Student: A lone tryptophan sits in the largely helical site on this target, a two-component hybrid sensor and regulator from Alcanivoracaceae.

The target sequence is: MEHLPVLDTALVAELRDIMGQDYPMLVAAWRRDATQRLEELTGARQADNREALRRAAHTLKGSSSNLGAARVAGLCALLEQKTMSLSEVEIDSCLVAIDTAVSEAGDALQSTLD

The starting antibody Fv is: VH: QVQLQESGPGLVKPSETLSLTCTVSGFILDQQMIHWVRQAPGKGLEWLGVIIKGFEPIYNTPFTSRLTISVDTSKNQFSLKLSSVTAADTAVYYCARYYNGYFDHWGQGTLVTVSS VL: EIVLTQSPDFQSVTPKEKVTITCRASQSVGKYLHWYQQKPDQSPKLLIKHASELDSGIPSRFSGSGSGTDFTLTINSLEAEDAATYYCQQSNAFPRTFGQGTKLEIK

Backbone model:
């Protein structure tokens, strides 16, 4: 899962072609969504609310998959699928991995703007 | 082959909600942008809005309070709802594929008439 | 909002003539200006993308030029099948906007 590529580079290249001049706006929209979802994941974990974890993971999976942030999407898919059966330690490990992957994806996407 | 097909009710009463779907096929890319455009009889083209899957829609300013554009990822369908319609909303409604600034594929359009 | 103003609104033309349609933007759109042809009861059809690039399958009698605020669509030897309404569209900003249209009719 963590060995998935940070970005699906073919998909990112296609998005850059399709979006043209609007591509930076799409990257910015993803960064705002990712920040909001990370806050929701943290809050849901603190509240012991696994349904809220699943919903936040589902949303971040969707936006990340569509933008080509493959590692984030893969980790969110795992959490979405397994959140009800994972131990609390396993959930905490998954949330750390998602946070790290979002940071990695953000840096990689920023470099596609330059 | 990229194909877009609009469908909807044809006739809508004033003050009700107009609902349309755009069914798409032949897309190689998961990241396709579908825009909605309408054309009142004998008039020009008017851009309504766009949704990119997983992100907030962008609407033309006059429609922000009445327009909802959404996507059903399981059906590869895009939807448009326009609330509180009047005769001014009578138009042919198109969905169109956006690519690098331009609309390279258009549906055939569907006429919606707002009449009592 | 970027307003696109086309000229003329309407023109009656003779086959084989050269026809020029203009589109003026209220602020610069760079090269992000596109042209469409629409025949009665049909969907718009892309002709010219990015000011001057002819779309695949479009006859070479069509050409586009311009940048910034002033753009031109030219039909060098009009054919009867070119009777249609022509629209410019900008993609430099949201909302996307279209010109009001230029209707060409054959005499």
């Amino acid at each position: 899962m963590e060995h998935l590529p940070v970005l699906d580079t073919a998909l990112v290249a296609e998005l850059r072609d399709i979006m043209g001049q609007d591509y930076p706006m799409l990257v910015a929209a993803w960064r705002r969504d990712a920040t909001q979802r990370l806050e929701e994941l943290t809050g849901a974990r603190q509240a012991d609310n696994r349904e809220a974890l699943r919903r936040a993971a589902h949303t971040l999976k969707g936006s990340s998959s569509n933008l080509g942030a493959a590692r984030v999407a893969g980790l969110c898919a795992l959490l979405e699928q397994k959140t009800m059966s994972l131990s609390e330690v396993e959930i905490d490990s998954c949330l750390v991995a998602i946070d790290t992957a979002v940071s990695e994806a953000g840096d990689a996407l920023q470099s596609t703007l330059d | 082959q990229v194909q877009l097909q609009e469908s909807g009710p044809g006739l809508v009463k004033p003050s009700e909600t107009l609902s349309l779907t755009c069914t798409v096929s032949g897309f190689i890319l998961d990241q396709q942008m579908i825009h909605w455009v309408r054309q009142a009889p004998g008039k020009g083209l008017e851009w309504l809005g766009v949704i990119i899957k997983g992100f907030e829609p962008i609407y033309n300013t006059p429609f922000t309070s009445r327009l909802t554009i959404s996507v059903d990822t399981s059906k590869n369908q895009f939807s448009l709802k326009l609330s509180s319609v009047t005769a001014a909303d009578t138009a042919v409604y198109y969905c169109a594929r956006y690519y690098n600034g331009y609309f390279d594929h258009w549906g055939q359009g569907t006429l919606v008439t707002v009449s009592s | 909002e970027i307003v696109l103003t086309q000229s003329p609104d309407f023109q009656s033309v003779t086959p084989k003539e050269k026809v020029t349609i203009t589109c003026r933007a209220s602020q610069s759109v760079g090269k992000y200006l596109h042209w469409y042809q629409q025949k009665p009861d049909q969907s718009p059809k892309l002709l010219i993308k990015h000011a001057s690039e002819l779309d695949s399958g479009i006859p070479s009698r069509f050409s586009g030029s311009g940048s910034g605020t002033d753009f031109t669509l030219t039909i060098n030897s009009l054919e009867a099948e070119d009777a249609a309404t022509y629209y410019c569209q900008q993609s430099n900003a949201f909302p996307r906007t279209f010109g009001q249209g230029t209707k060409l009719e054959i005499k």

Tutor: Every structure and binding outcome here is predicted, not measured. Numbering is sequential along each chain. H: and L: mark the binder's heavy and light chains, and target residues have no prefix. Each round builds on the reference, the best design so far.

Student: Does H:p.Gly54Asp/H:p.Tyr98His improve recognition of the target?

Tutor: No, predicted recognition is about the same, so the reference stays. H:Asp54 hydrogen-bonds to Asn66, which glycine only grazed, and H:His98 preserves tyrosine's hydrogen bond to Asp22. H:Asp54's gain may be offset by L:Asn92 losing its bond to Gln21.

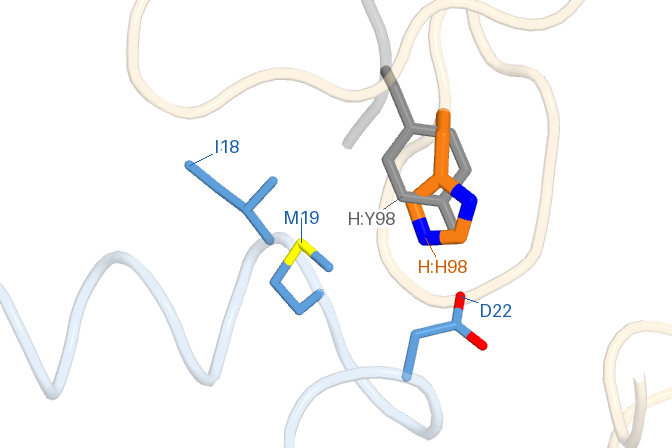
H:p.Tyr98His beside Ile18, Met19 and Asp22, with the old side chain gray, the new one orange and target residues blue. The close-ups each come from a single predicted structure, whose polar contacts are dashed; the description keeps to bonds found in a majority of the models.

Student: Would H:p.Ile52Thr bind better or worse than the reference?

Tutor: Worse, by prediction. H:Ile52, in CDR-H2, rests against Met19 and Leu26. The variant has no reliable pose, but smaller, polar threonine probably suits that greasy patch poorly.

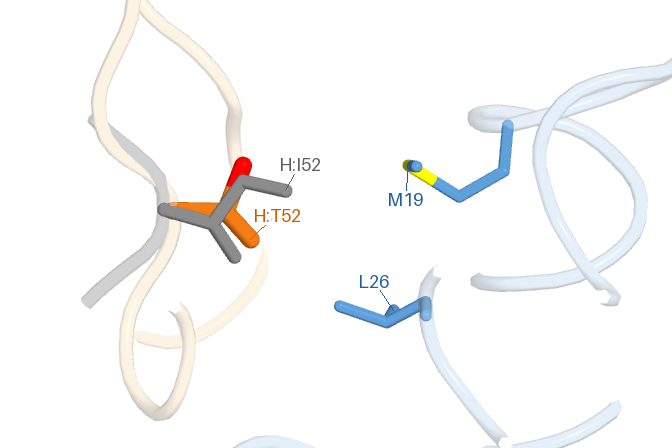
H:p.Ile52Thr laid onto the earlier pose, near Met19 and Leu26.

Student: Tighter or looser binding after H:p.Gly54Ala/H:p.Tyr98Ile?

Tutor: Looser, as modelled. Isoleucine cannot make H:Tyr98's hydrogen bond to Asp22, and alanine adds bulk near Asn66. With the variant's placement uncertain, neither can be singled out.

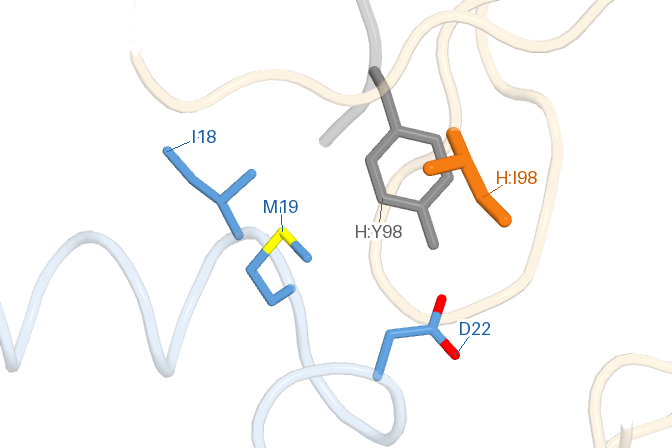
H:p.Tyr98Ile with Ile18, Met19 and Asp22.

Student: Up, down or flat: how does H:p.Lys53Gln/H:p.Tyr99Arg affect binding?

Tutor: Down, in the prediction. In the reference, H:Lys53 brushes Asn66 and H:Tyr99, in CDR-H3, lies against Asp17 and Ile18. Losing that ring may matter, though no trustworthy pose supports an explanation.

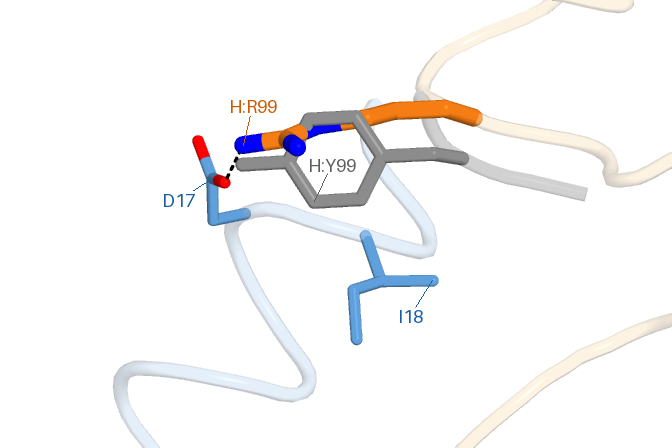
H:p.Tyr99Arg with Asp17 and Ile18.

Student: What would you expect from H:p.Ile58Met/L:p.Asn92Ala?

Tutor: Expect roughly unchanged binding. H:Met58 loses most of isoleucine's contact with Met25, and L:Ala92 gives up the hydrogen bond to Gln21. Perhaps in compensation, the L:Ser91 backbone bonds to Gln21 and H:Lys53 settles against Asn66. The starting design remains the reference.

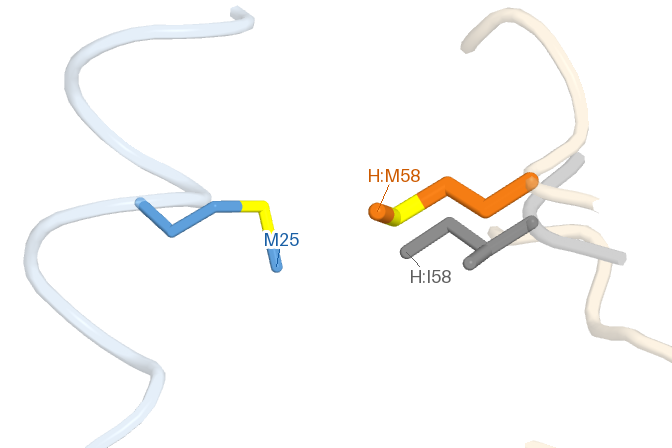
H:p.Ile58Met beside Met25.

Student: How does binding shift, if at all, with H:p.Asp30Thr/H:p.Lys53Asp?

Tutor: Predicted binding shifts upward, and both substitutions carry forward. Where lysine only brushed Asn66, H:Asp53 hydrogen-bonds to it through backbone and side chain; a carboxylate suits that amide. H:Thr30 just reaches Asn66, whereas aspartate had no steady contact. The L:Ser91 and L:Asn92 backbones also gain bonds to Gln21. Neither substitution is tested alone.

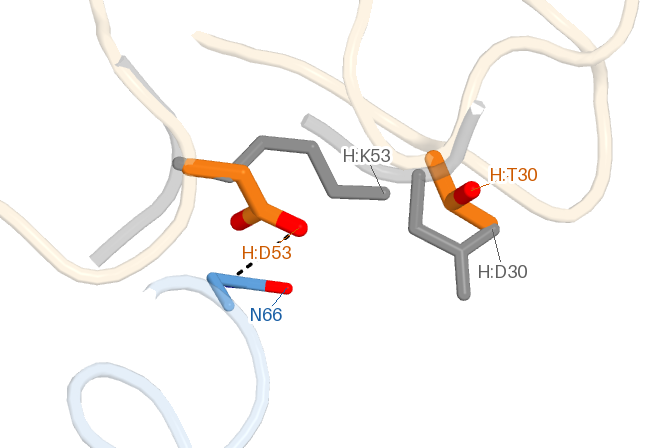
H:p.Asp30Thr/H:p.Lys53Asp around Asn66.

Student: Does H:p.Tyr98Gly/L:p.Tyr32Arg improve recognition?

Tutor: No, computed recognition worsens. This removes one ring that hydrogen-bonds to Asp22 and another that leans on Gln21. Either loss could matter, and the variant cannot be placed reliably.

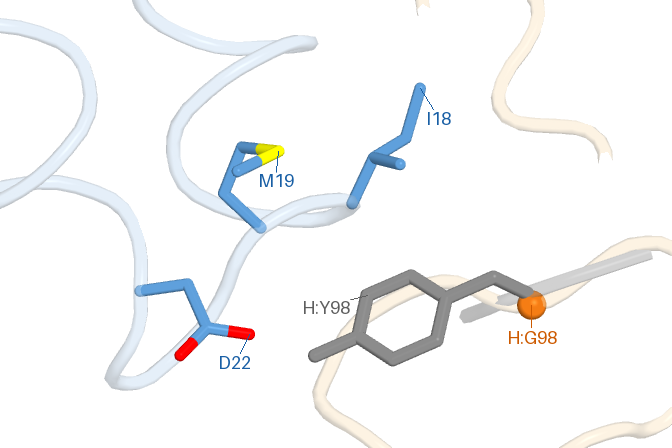
H:p.Tyr98Gly laid onto the earlier pose, near Ile18, Met19 and Asp22.

Student: Would H:p.Ile52Phe/H:p.Asn100Arg bind better or worse?

Tutor: Far better, by prediction, and it becomes the reference. H:Phe52 keeps Leu26 and trades Met19 for Leu15 and Asn66. H:Arg100 retains asparagine's backbone-to-backbone bond with Ile18, adding a salt bridge to Asp17 and a bond to its backbone. H:Tyr98 gains contacts with Ile18, Met19 and Asp22, while L:Asn92 loses its backbone bond. Broader packing and charge pairing plausibly both contribute.

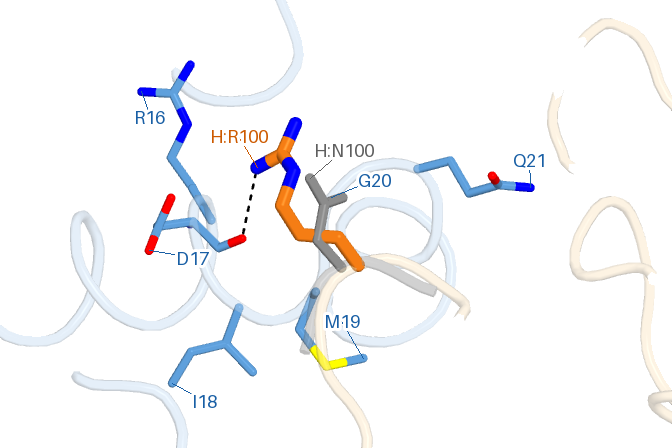
H:p.Asn100Arg along the stretch from Arg16 to Gln21.

Student: Tighter or looser after H:p.Tyr99Arg alone?

Tutor: Looser, as modelled. H:Tyr99 hydrogen-bonds to Asp17 and covers both it and Ile18. Arginine offers only a salt bridge to Asp17, and H:Tyr98 also loses Ile18. Apparently charge cannot replace that packing.

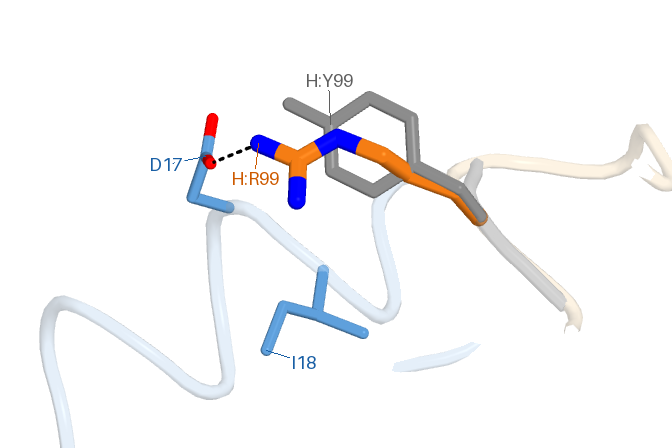
H:p.Tyr99Arg beside Asp17 and Ile18.

Student: Up, down or flat with H:p.Gln32Tyr?

Tutor: Up, by a large predicted margin, so it carries forward. Glutamine had no lasting contact, whereas H:Tyr32, in CDR-H1, sits against Ile18. H:Phe52 gains Met19, although H:Tyr98 loses Ile18. The ring probably helps by burying hydrophobic surface on Ile18.

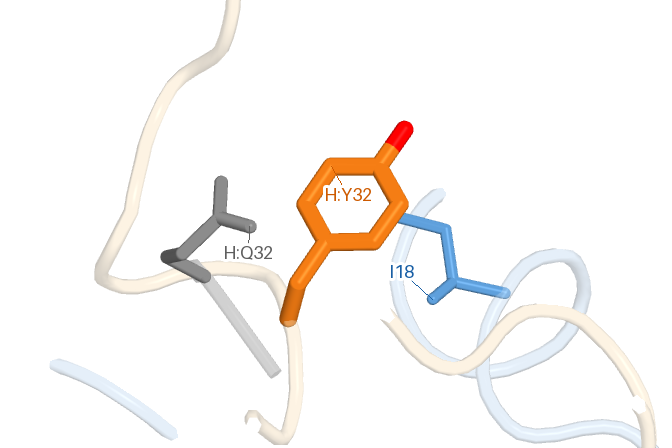
H:p.Gln32Tyr beside Ile18.

Student: What would you expect from H:p.Phe55His?

Tutor: Expect much weaker binding. H:Phe55 nestles among Leu26, Ala29, Trp30, Ser63 and Leu67, and histidine loses Ala29 and Leu67. A smaller, more polar ring seems a poor match for this mostly hydrophobic pocket between helices.

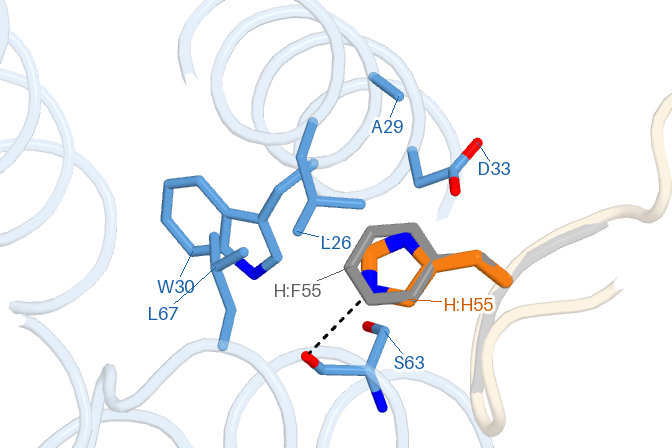
H:p.Phe55His among Leu26, Ala29, Trp30, Ser63 and Leu67.

Student: How does binding shift with L:p.Tyr32Met/L:p.Asn92Arg?

Tutor: It hardly shifts in the prediction, so the reference stays. L:Met32 rests on Gln21 as tyrosine did, and L:Arg92 loses only asparagine's faint touch there. This edge appears tolerant.

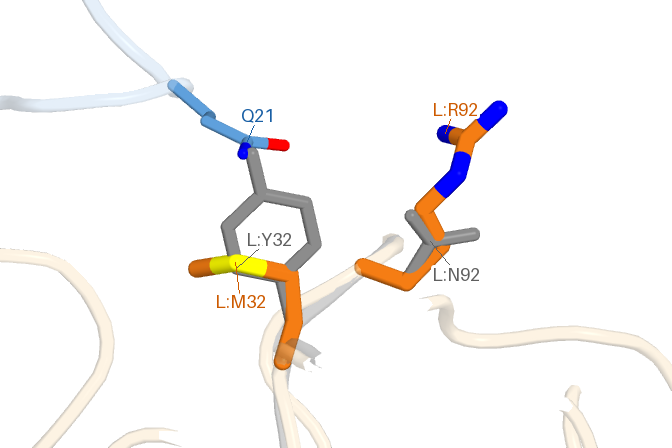
L:p.Tyr32Met/L:p.Asn92Arg near Gln21.

Student: Does H:p.Phe52Tyr/H:p.Asp53Thr improve recognition?

Tutor: No, predicted recognition worsens. H:Tyr52 bonds to the Asn66 backbone but stops packing against Leu15 and Asn66. H:Thr53 keeps only the backbone bond to Asn66. H:Phe55 also loses Leu26, while H:Met33 gains Asp22. The gains apparently fall short of the losses.

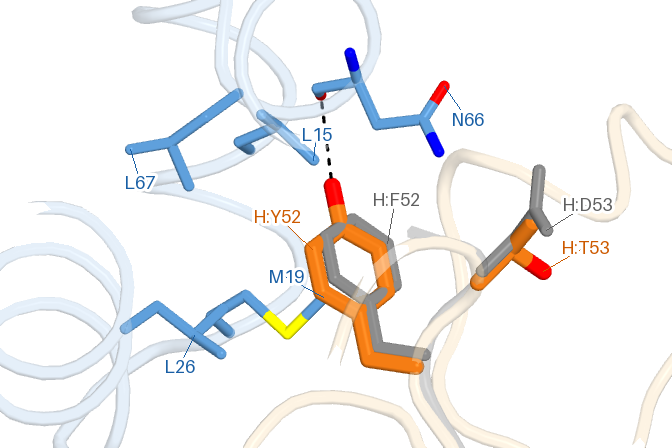
H:p.Phe52Tyr/H:p.Asp53Thr among Leu15, Met19, Leu26, Asn66 and Leu67.

Student: Would H:p.Gln31Arg/H:p.Tyr98Ala bind better or worse?

Tutor: Better, as computed, and both carry forward. H:Arg31 keeps glutamine's contact with Leu11 and adds packing and a salt bridge with Glu14. H:Ala98 gives up tyrosine's bonds and packing with Met19 and Asp22, merely grazing Ile18. The new charge pair may outweigh that loss, but the two effects are not separated.

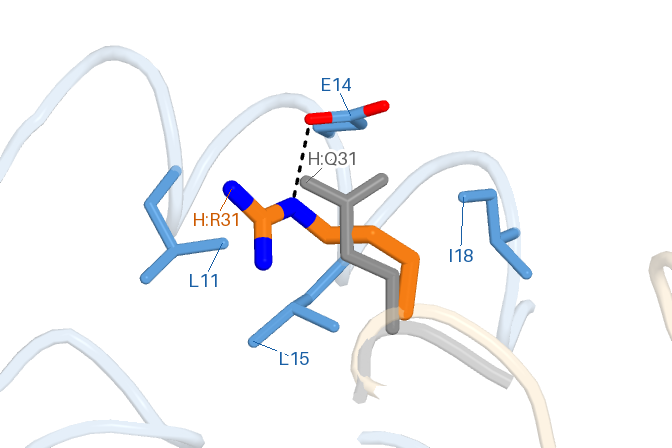
H:p.Gln31Arg with Leu11, Glu14, Leu15 and Ile18.

Student: Tighter or looser after H:p.Phe55Asp/H:p.Tyr99Arg?

Tutor: Far looser, by prediction, and in a different pose. H:Asp55 holds none of phenylalanine's pocket contacts, and H:Arg99 meets Gln46 instead of Asp17 and Ile18. Burying a carboxylate is probably costly, and the arginine was already unfavorable alone.

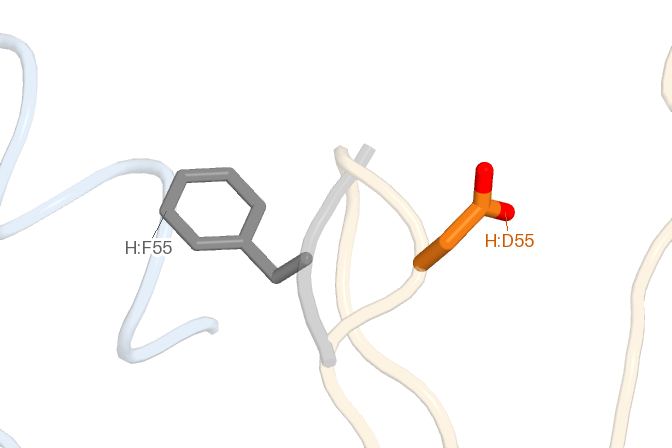
H:p.Phe55Asp with the old binder laid onto the new pose and no target residue near enough to draw.

Student: Up, down or flat with H:p.Tyr32Arg/H:p.Phe52Ser?

Tutor: Sharply down, as modelled. H:Arg32 still contacts Ile18, but H:Ser52 only skims Met19, where phenylalanine spanned Leu15, Met19, Leu26 and Asn66. H:Phe55 also loses Ser63. An underfilled hydrophobic patch is a likely cause, though arginine may contribute.

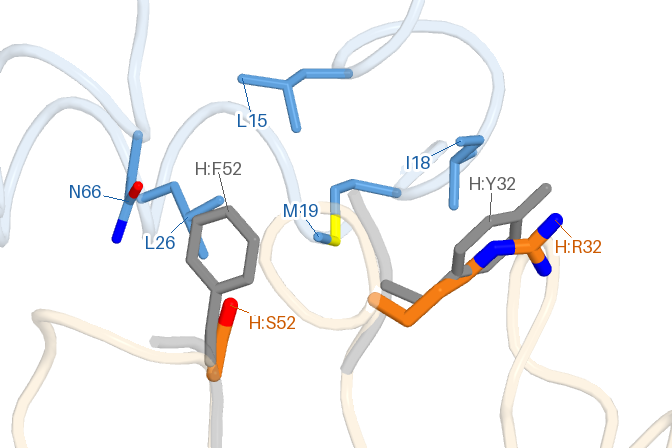
H:p.Tyr32Arg/H:p.Phe52Ser with Leu15, Ile18, Met19, Leu26 and Asn66.

Student: Which design comes out best overall?

Tutor: The one carrying H:p.Asp30Thr/H:p.Gln31Arg/H:p.Gln32Tyr/H:p.Ile52Phe/H:p.Lys53Asp/H:p.Tyr98Ala/H:p.Asn100Arg. It is predicted to bind far better than the start, with a confidently modelled interface.

Its sequence is: VH: QVQLQESGPGLVKPSETLSLTCTVSGFILTRYMIHWVRQAPGKGLEWLGVIFDGFEPIYNTPFTSRLTISVDTSKNQFSLKLSSVTAADTAVYYCARAYRGYFDHWGQGTLVTVSS VL: EIVLTQSPDFQSVTPKEKVTITCRASQSVGKYLHWYQQKPDQSPKLLIKHASELDSGIPSRFSGSGSGTDFTLTINSLEAEDAATYYCQQSNAFPRTFGQGTKLEIK

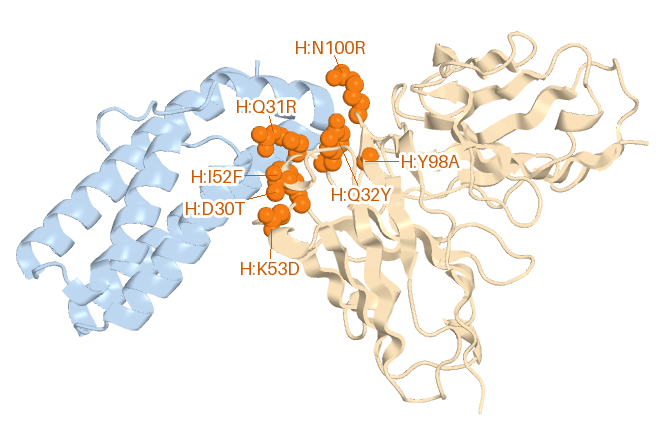
The final complex, with the target pale blue, the binder pale orange and side chains that differ from the start as orange spheres.

Student: So what does this target want from a binder?

Tutor: The predictions favor aromatic rings on its hydrophobic surface: H:Phe55 in the Trp30 pocket, H:Phe52 across Leu15, Met19 and Leu26, and H:Tyr32 and H:Tyr99 on Ile18. Around these, they favor polar partners, each introduced alongside another substitution: H:Arg31 for Glu14, H:Arg100 for Asp17 and H:Asp53 for Asn66. L:Phe94 and L:Arg96 meet Asp22 but are never varied.

Position H:98 can do without its ring, at least alongside H:Arg31, and H:58 and L:92 tolerate the changes tried. The predictions argue against small or polar residues at H:52, histidine or aspartate at H:55, and trading the packing of H:Tyr99 for a salt bridge.